User: The target is a YaaL family protein from Oscillospiraceae, possibly one domain of it: MKPVFAKKAARPDPELLTLKAELLEAQGDLAQAYRQFDQALDPELVESCVYQISAVKARCNYLIRAIKERSPEAAAAAGLEGASTWT

The starting nanobody, numbered sequentially along its chain, is: QVQLVESGGGSAQPGGSLRLSCAVSGSISSIHMMGWFRQAPGKQRELVARIKTRTDSTNYADSVKGRFTISRDNGWNTVYLQSNSLKPEDSAVYYCNVVEDFYGTAPMEAYWGQGTQVTVSS

A model of the two together, with the target as the first chain:
């Protein structure tokens, strides 16, 4: 556990914390979608998994953009600057 | 645009062998997986074999394990299916499948070949 003094002097931001939690969840969904793709034996399931992965990627992109718009500093600290390569 | 061209199909005797090839042409830059599916008359299309580019790991349908081998060239321009100990049950149209994935936020894409017929005498 890191020391608690003056941790970036950041005030709590409940909406930002919610966006970060949603991004973490979406990243987990993406990992699971890749696992499901790896197990797909039926070609219709392969196609379904491809669409699902693409949809979760789009949700991640939205969440990253929303975090950047709300707090560019928080996005930089979380390493989301690389998300600009999504375009 | 991406095109997949299958070749190497044809007729075989039981116990014989065929080598299928699938050539990838066009602008494709980040292949995630290549594979083969097949569809016999009156049946659903099923996975035969696939290979992932990042690990060279393979998966096979139980019905072909030990008899079929998937492989690729070094540049991932062609994927192969060496089909040995062929049985009449292996008769089907075989389809090449390629999945493109940039692993970021860009959409994942699946491409399918037009199919090549494999017929094993009963």
């Amino acid at each position: 556990m890191k020391p608690v003094f003056a941790k970036k002097a950041a005030r709590p931001d409940p909406e930002l914390l919610t966006l970060k939690a949603e991004l973490l969840e979406a990243q987990g969904d993406l990992a699971q979608a890749y696992r499901q793709f790896d197990q797909a034996l039926d070609p219709e399931l392969v196609e379904s998994c491809v669409y699902q992965i693409s949809a979760v990627k789009a949700r991640c992109n939205y969440l990253i953009r929303a975090i950047k718009e709300r707090s560019p500093e928080a996005a930089a600290a979380a390493g989301l600057e690389g998300a600009s390569t999504w375009t | 645009q991406v095109q997949l061209v299958e070749s190497g199909g044809g007729s075989a005797q039981p116990g014989g062998s065929l080598r299928l090839s699938c050539a990838v042409s066009g602008s494709i830059s980040s292949i995630h997986m290549m594979g083969w599916f097949r569809q016999a008359p009156g049946k659903q299309r099923e996975l035969v074999a696939r290979i992932k580019t990042r690990t060279d790991s393979t998966n096979y349908a139980d019905s072909v394990k030990g008899r079929f081998t998937i492989s690729r060239d070094n540049g991932w321009n062609t994927v192969y299916l060496q089909s040995n100990s062929l049985k009449p049950e292996d008769s089907a149209v075989y389809y090449c499948n390629v999945v493109e994935d940039f692993y970021g936020t860009a959409p994942m894409e699946a491409y399918w070949g037009q199919g090549t017929q494999v017929t094993v005498s009963s």

Where do they meet?

Expert: At a mostly helical site. The nanobody's CDR1 and CDR2 loops face target Phe37 and Asp38, its framework covers target Leu41 and Pro43, and CDR3 spans target Tyr34, Val50, Lys57 and Asn61. All structures and binding outcomes here come from computation rather than experiment.

User: Nanobody Arg50, in CDR2, hydrogen-bonds to the backbone of target Asp38 and Ala40, while CDR3's Thr105 rests against target Asn61. What about Arg50→Tyr with Thr105→Asn?

Expert: The pair is predicted to weaken binding. No reliable pose emerges, and neither change can be blamed alone.

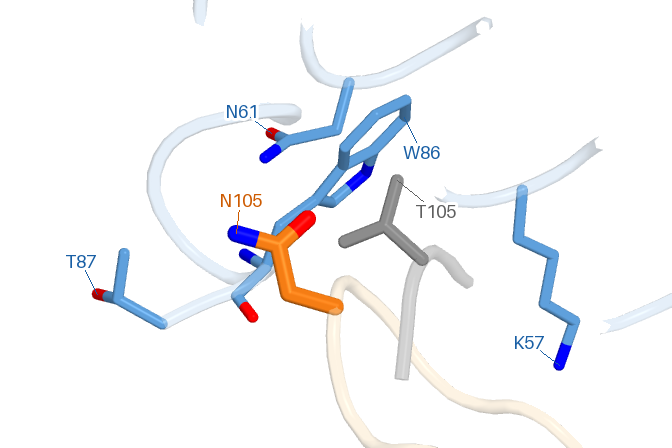
Thr105→Asn is overlaid on the earlier pose near target Lys57, Asn61, Trp86 and Thr87, with the old side chain gray, the new one orange and the target blue. Each close-up shows one of several predicted models, with close polar atoms joined by dashes; the text follows the consensus of the predictions, so the two can differ.

User: In CDR3, Val99 touches target Phe37, while Asp101 hydrogen-bonds to target Tyr34 and forms a salt bridge with target Lys57. How does Val99→Glu with Asp101→Ala fare?

Expert: This mutant is expected to be a weaker binder. Its placement is uncertain, but burying a charge or removing the salt bridge could each be costly.

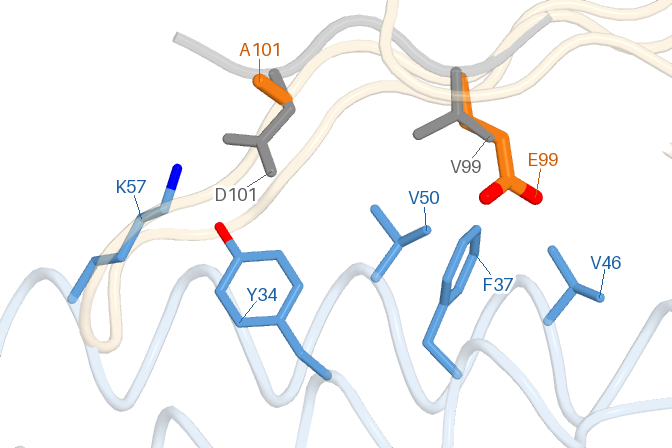
Val99→Glu and Asp101→Ala are overlaid on the earlier pose near target Tyr34, Phe37 and Lys57.

User: And Arg50→Thr alone, where CDR2 bonds to the target backbone?

Expert: Predicted binding is weaker, with no dependable pose. Threonine is probably too short to reach that backbone.

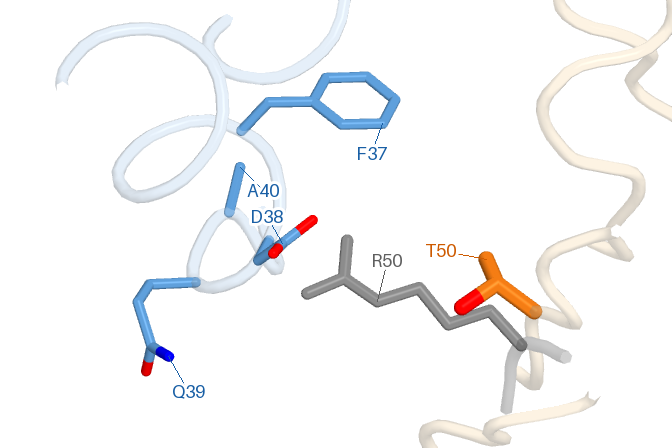
Arg50→Thr appears beside target Phe37, Asp38 and Ala40.

User: Asp101→Glu keeps the nanobody's negative charge beside target Tyr34 and Lys57. What happens?

Expert: It is computed to be unfavorable. The new contacts are unclear, but the result suggests that side-chain length matters here.

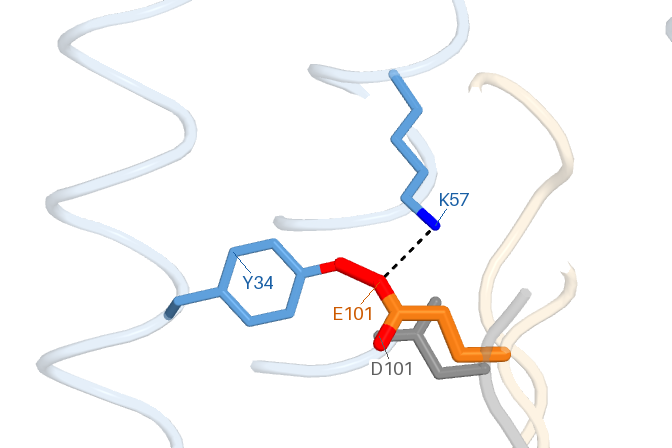
Asp101→Glu is shown with target Tyr34 and Lys57.

User: CDR3's Gly104 only grazes target Lys57. What about Gly104→Glu?

Expert: It is predicted to be neutral and is not kept. The glutamate merely brushes target Asn61, apparently adding little.

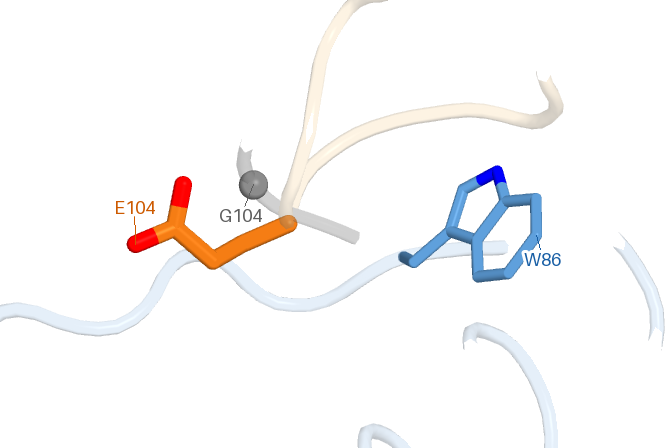
Gly104→Glu is drawn with target Trp86.

User: What if the nanobody's partner for target Tyr34 and Lys57 becomes hydrophobic, with Asp101→Met?

Expert: That is predicted to be deleterious, so the starting design remains the current lead. The pose is unresolved, but three failed replacements suggest that this spot suits a short, acidic side chain.

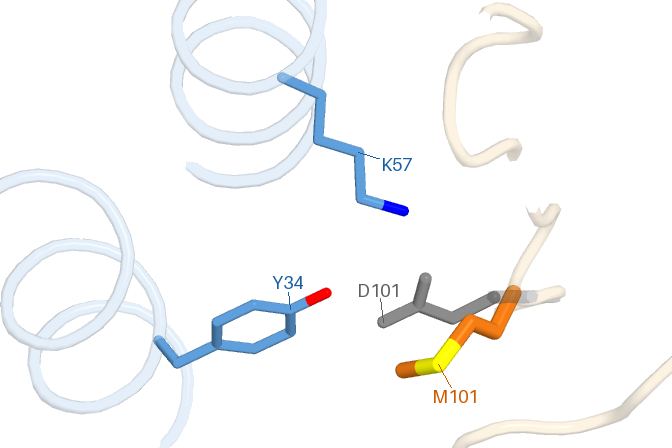
Asp101→Met is overlaid on the earlier pose beside target Tyr34 and Lys57.

User: Lys52, in CDR2, forms a salt bridge with target Asp38. What does Lys52→Leu do?

Expert: Predicted binding is far stronger, and this mutant becomes the current lead. Leucine lies against target Asp38, which now hydrogen-bonds to nanobody His32. Nanobody His32 and Met108 also gain contact with target Tyr34, although nanobody Arg50 loses its bond to target Ala40. An exposed salt bridge often contributes little because water competes for both charges, so closer packing plausibly outweighs it.

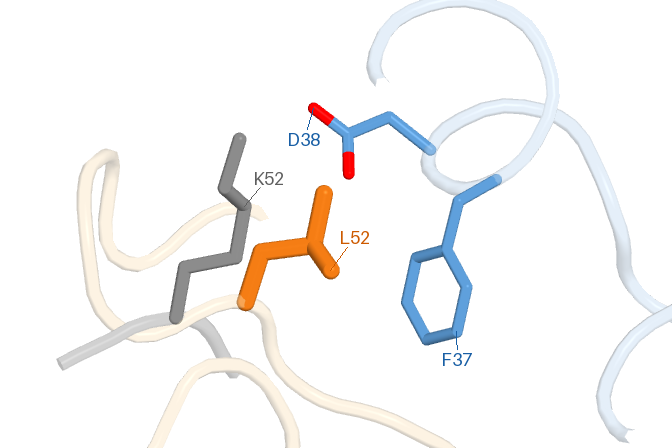
Lys52→Leu is shown beside target Phe37 and Asp38.

User: CDR3's Pro107 makes only glancing contact with target Ser54 and Lys57. How about Pro107→Thr?

Expert: It is predicted to weaken binding greatly, leaving no trustworthy pose. Such light contacts do not explain the loss, but proline's rigid ring may hold the loop in shape.

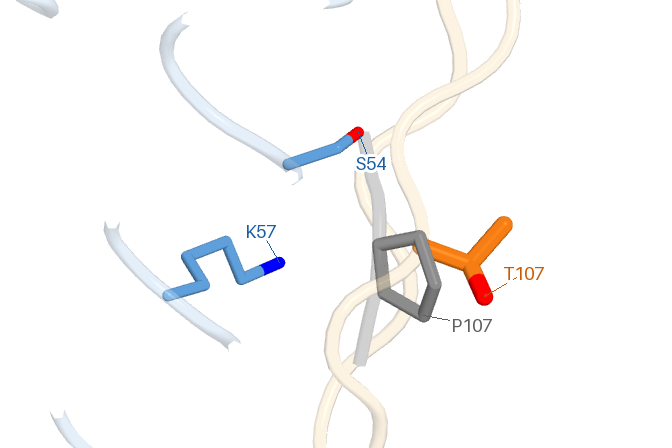
Pro107→Thr appears with target Ser54 and Lys57.

User: Met33, in CDR1, sits against target Phe37. And Met33→Leu?

Expert: This mutant is expected to be a much weaker binder. It cannot be placed reliably, though branched leucine may fit poorly where flexible methionine can bend around the ring.

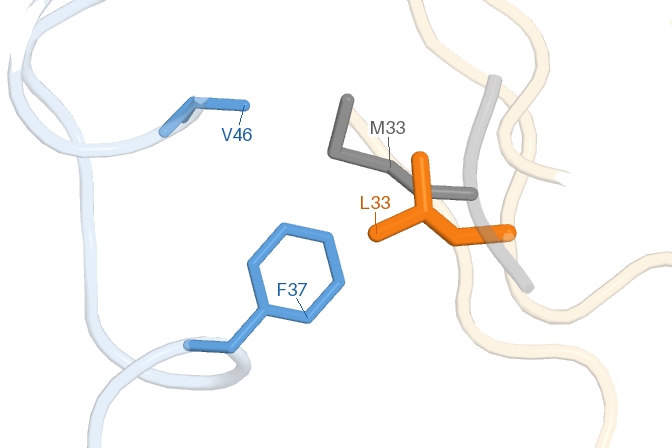
Met33→Leu is drawn near target Phe37 and Val46.

User: CDR2's Asn59 touches target Leu41. What comes of Asn59→Trp?

Expert: The change is computed to be unfavorable. Tryptophan still touches target Leu41, so the contacts offer no clear explanation.

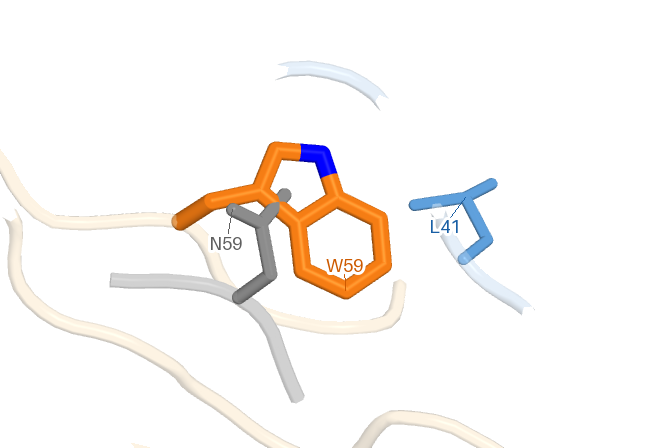
Asn59→Trp is shown next to target Leu41.

User: Ala110, in CDR3, just reaches target Glu47 and Val50. What about Ala110→Ser?

Expert: It is predicted to be beneficial and joins Leu52 in the current lead. Serine hydrogen-bonds to target Glu47 and settles against target Val50. Its hydroxyl probably extends the contact without much added bulk.

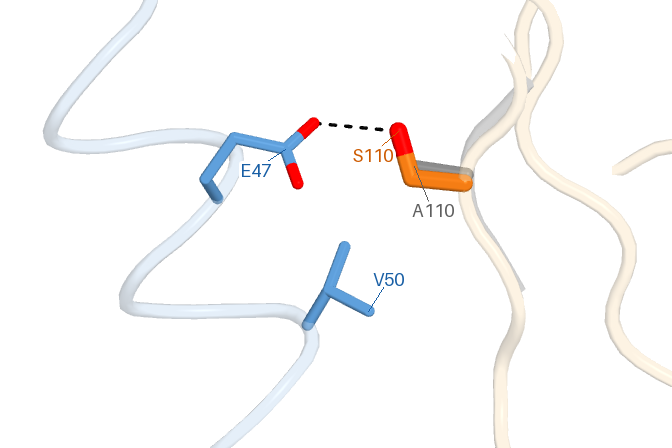
Ala110→Ser appears beside target Glu47 and Val50.

User: CDR1's His32 now contacts target Tyr34 and Phe37 and hydrogen-bonds to target Asp38. How does His32→Asn fare?

Expert: Predicted binding is weaker. Asparagine keeps only the contact with target Phe37, and nanobody Met108 loses target Tyr34. Nanobody Arg54 gains a salt bridge to target Asp38, and nanobody Trp112 meets target Pro43, but these apparently cannot replace a ring that both packs and hydrogen-bonds.

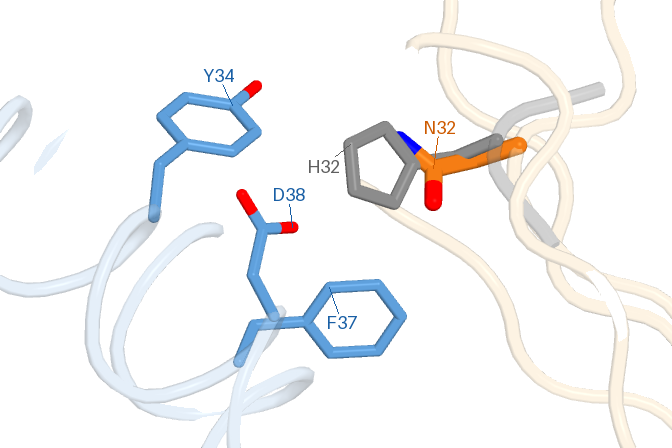
His32→Asn is drawn with target Tyr34, Phe37 and Asp38.

User: Nanobody Val99 lies against target Phe37 and Val50, and nanobody Thr105 meets target Asn61 through packing and a backbone hydrogen bond. What about Val99→Ala with Thr105→Ser?

Expert: Together they are predicted to be strongly deleterious. Alanine loses target Val50, serine keeps only the backbone bond, and nanobody Arg50 shifts from target Leu41 toward target Phe37 and Asp38. Trimming both side chains probably loosens the fit, though their effects cannot be separated.

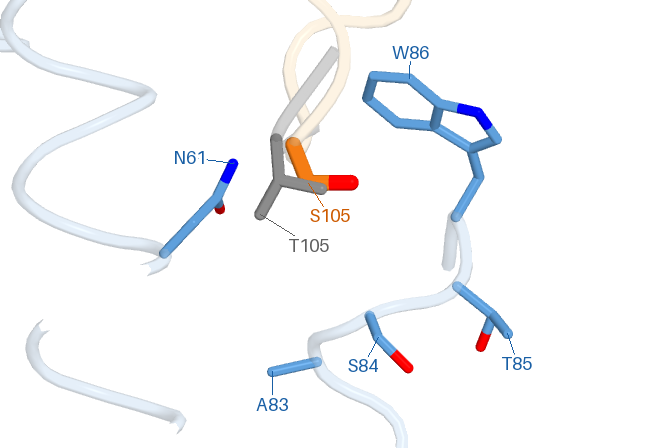
Thr105→Ser is shown near target Asn61, Ser84 and Trp86.

User: Nanobody Arg50 currently bonds to the backbone of target Asp38 and leans on target Leu41. And Arg50→Lys?

Expert: Predicted binding is far weaker. Lysine hydrogen-bonds to the backbone of target Phe37, Asp38 and Ala40, but leaves target Leu41. Nanobody Arg45, Val99 and Met108 also lose contact with target Pro43, Val50 and Phe37, respectively. Arginine's longer reach may allow backbone bonding without disturbing the surrounding packing.

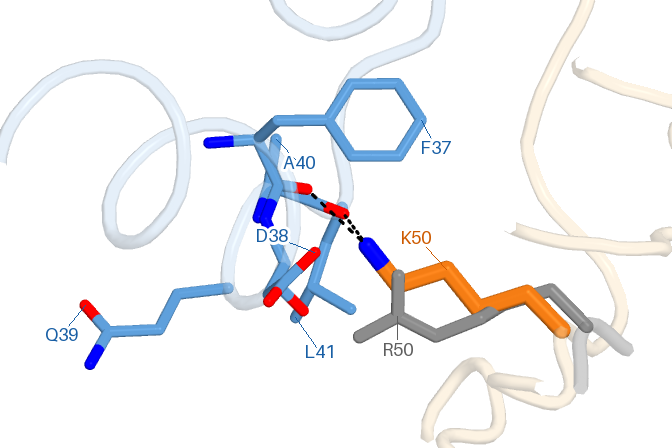
Arg50→Lys appears with target Phe37, Asp38, Ala40 and Leu41.

User: Neither Ser57 in CDR2 nor Phe102 in CDR3 touches the target consistently. What do Ser57→Thr and Phe102→Leu do?

Expert: The pair is predicted to strengthen binding, and both enter the current lead. Neither new residue makes a lasting contact, so the gain is unexplained and cannot be assigned to either one.

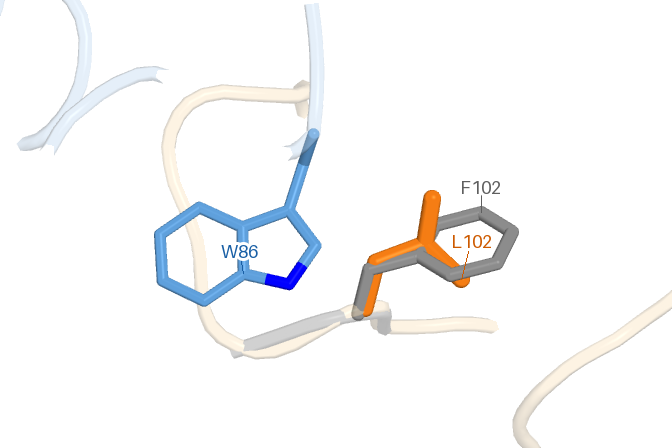
Phe102→Leu is drawn with target Trp86.

User: CDR3's Tyr103 rests on target Tyr34, while its Pro107 skims target Ser54 and Lys57. How about Tyr103→Ile with Pro107→Glu?

Expert: This is computed to be highly unfavorable. Isoleucine loses target Tyr34, the glutamate's backbone bonds to target Lys57, and the loop's contacts shift, with nanobody Thr105 leaving target Asn61. That fits a shaping role for proline, although either change could be responsible.

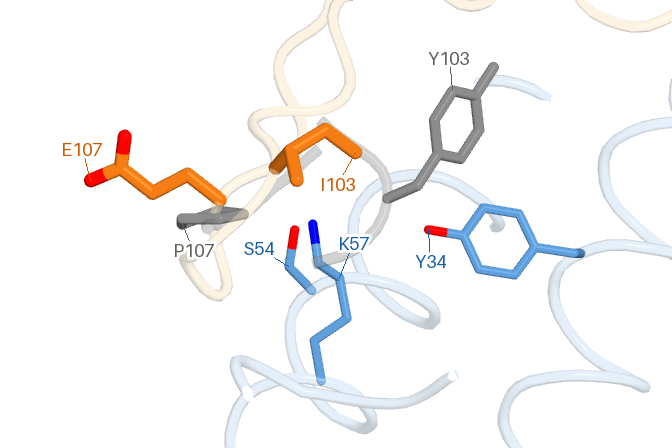
Tyr103→Ile and Pro107→Glu are shown with target Tyr34, Ser54 and Lys57.

User: What about Tyr103→Phe alone, at that same contact with target Tyr34?

Expert: The mutant is expected to be a weaker binder. Phenylalanine has no stable contact with the target, and a backbone bond to target Lys57 moves from nanobody Gly104 to Leu102. Tyrosine's hydroxyl may help position the ring.

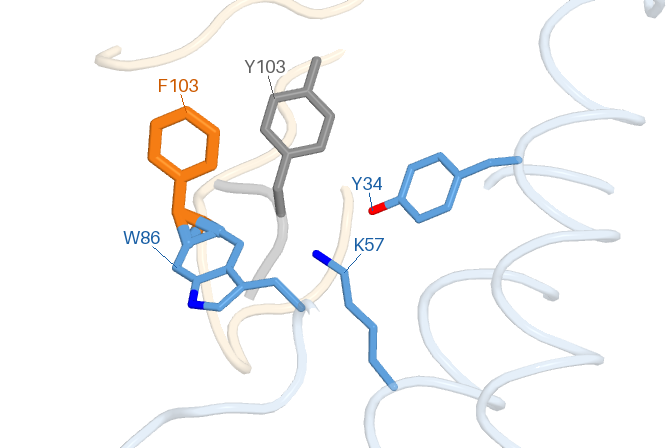
Tyr103→Phe appears near target Tyr34, Lys57 and Trp86.

User: Nanobody Leu52 touches target Asp38, and the backbone of nanobody Gly104 bonds to target Lys57. What happens with Leu52→Lys and Gly104→Tyr?

Expert: They are predicted to weaken binding sharply. The salt bridge to target Asp38 returns, but nanobody His32 loses target Tyr34 and Asp38, and the tyrosine only brushes target Lys57. Undoing the earlier leucine gain probably contributes, and replacing glycine may add to the cost.

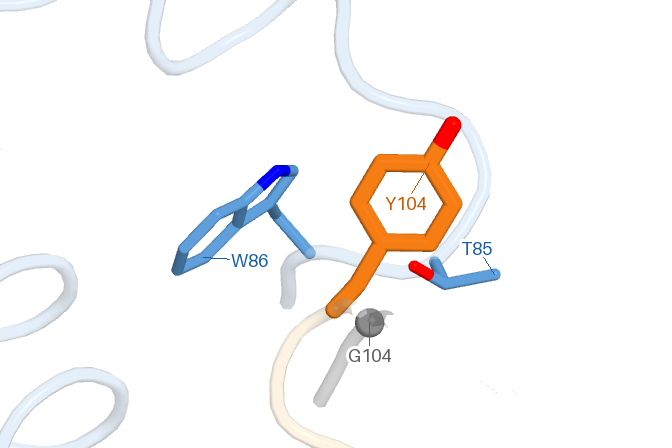
Gly104→Tyr is drawn beside target Thr85 and Trp86.

User: Nanobody Thr105 now contacts target Asn61 and Ser84, with a backbone bond to the former. And Thr105→Gln?

Expert: Predicted binding is essentially unchanged, so threonine stays. Glutamine keeps those contacts and adds a hydrogen bond to the backbone of target Ala83, perhaps offset by the cost of ordering a longer side chain.

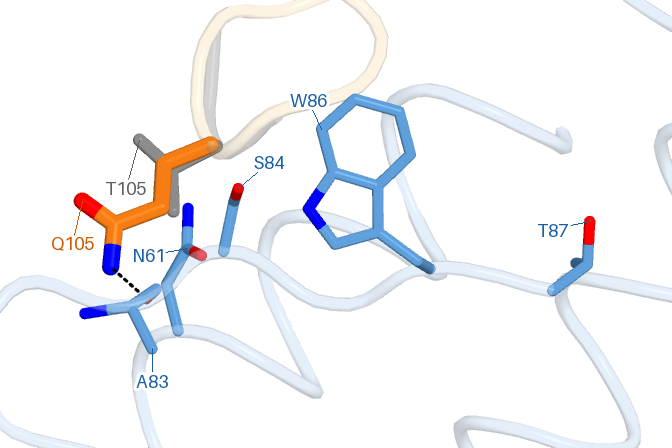
Thr105→Gln is shown with target Asn61, Ala83 and Ser84.

User: Which design comes out best overall?

Expert: The one carrying Lys52→Leu, Ser57→Thr, Phe102→Leu and Ala110→Ser. Its interface is confidently modelled, and it is expected to be a far stronger binder than the start: QVQLVESGGGSAQPGGSLRLSCAVSGSISSIHMMGWFRQAPGKQRELVARILTRTDTTNYADSVKGRFTISRDNGWNTVYLQSNSLKPEDSAVYYCNVVEDLYGTAPMESYWGQGTQVTVSS

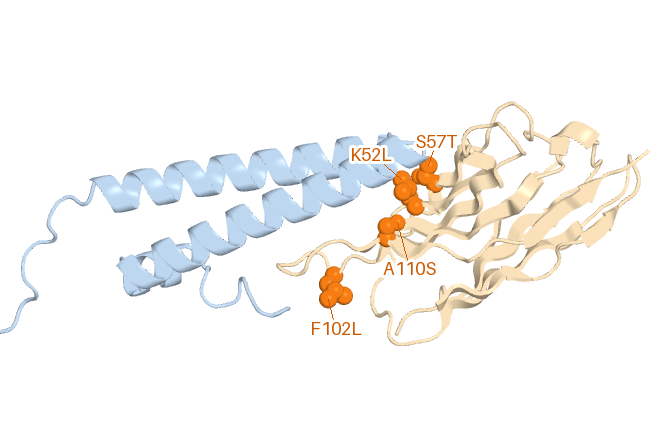
The final complex shows the target in pale blue and the nanobody in pale orange, with side chains that differ from the start as orange spheres.

User: What does this target want from a binder?

Expert: The predictions favor hydrophobic cover for target Phe37, Val50 and Ile53, shared among nanobody Met33, Val99 and Met108. Framework residues Phe37, Arg45 and Leu47 cover target Pro43 and Leu41, though neither they nor Met108 are varied here.

Around target Asp38, the favored nanobody residues are histidine at 32, arginine at 50 and leucine rather than lysine at 52. Target Tyr34 and Lys57 are best served by the nanobody's short, acidic Asp101, with Tyr103 alongside and Pro107 probably shaping CDR3. A small hydroxyl side chain suits nanobody position 110, while Thr57 and Leu102 are supported only as a pair.

The nanobody tolerates glutamate at 104 and glutamine at 105 without predicted gain. The predictions argue against tryptophan at 59, against shrinking 99 and 105 together, and against assuming that similar residues are interchangeable: Met33→Leu, Arg50→Lys, Asp101→Glu and Tyr103→Phe are all computed to be unfavorable.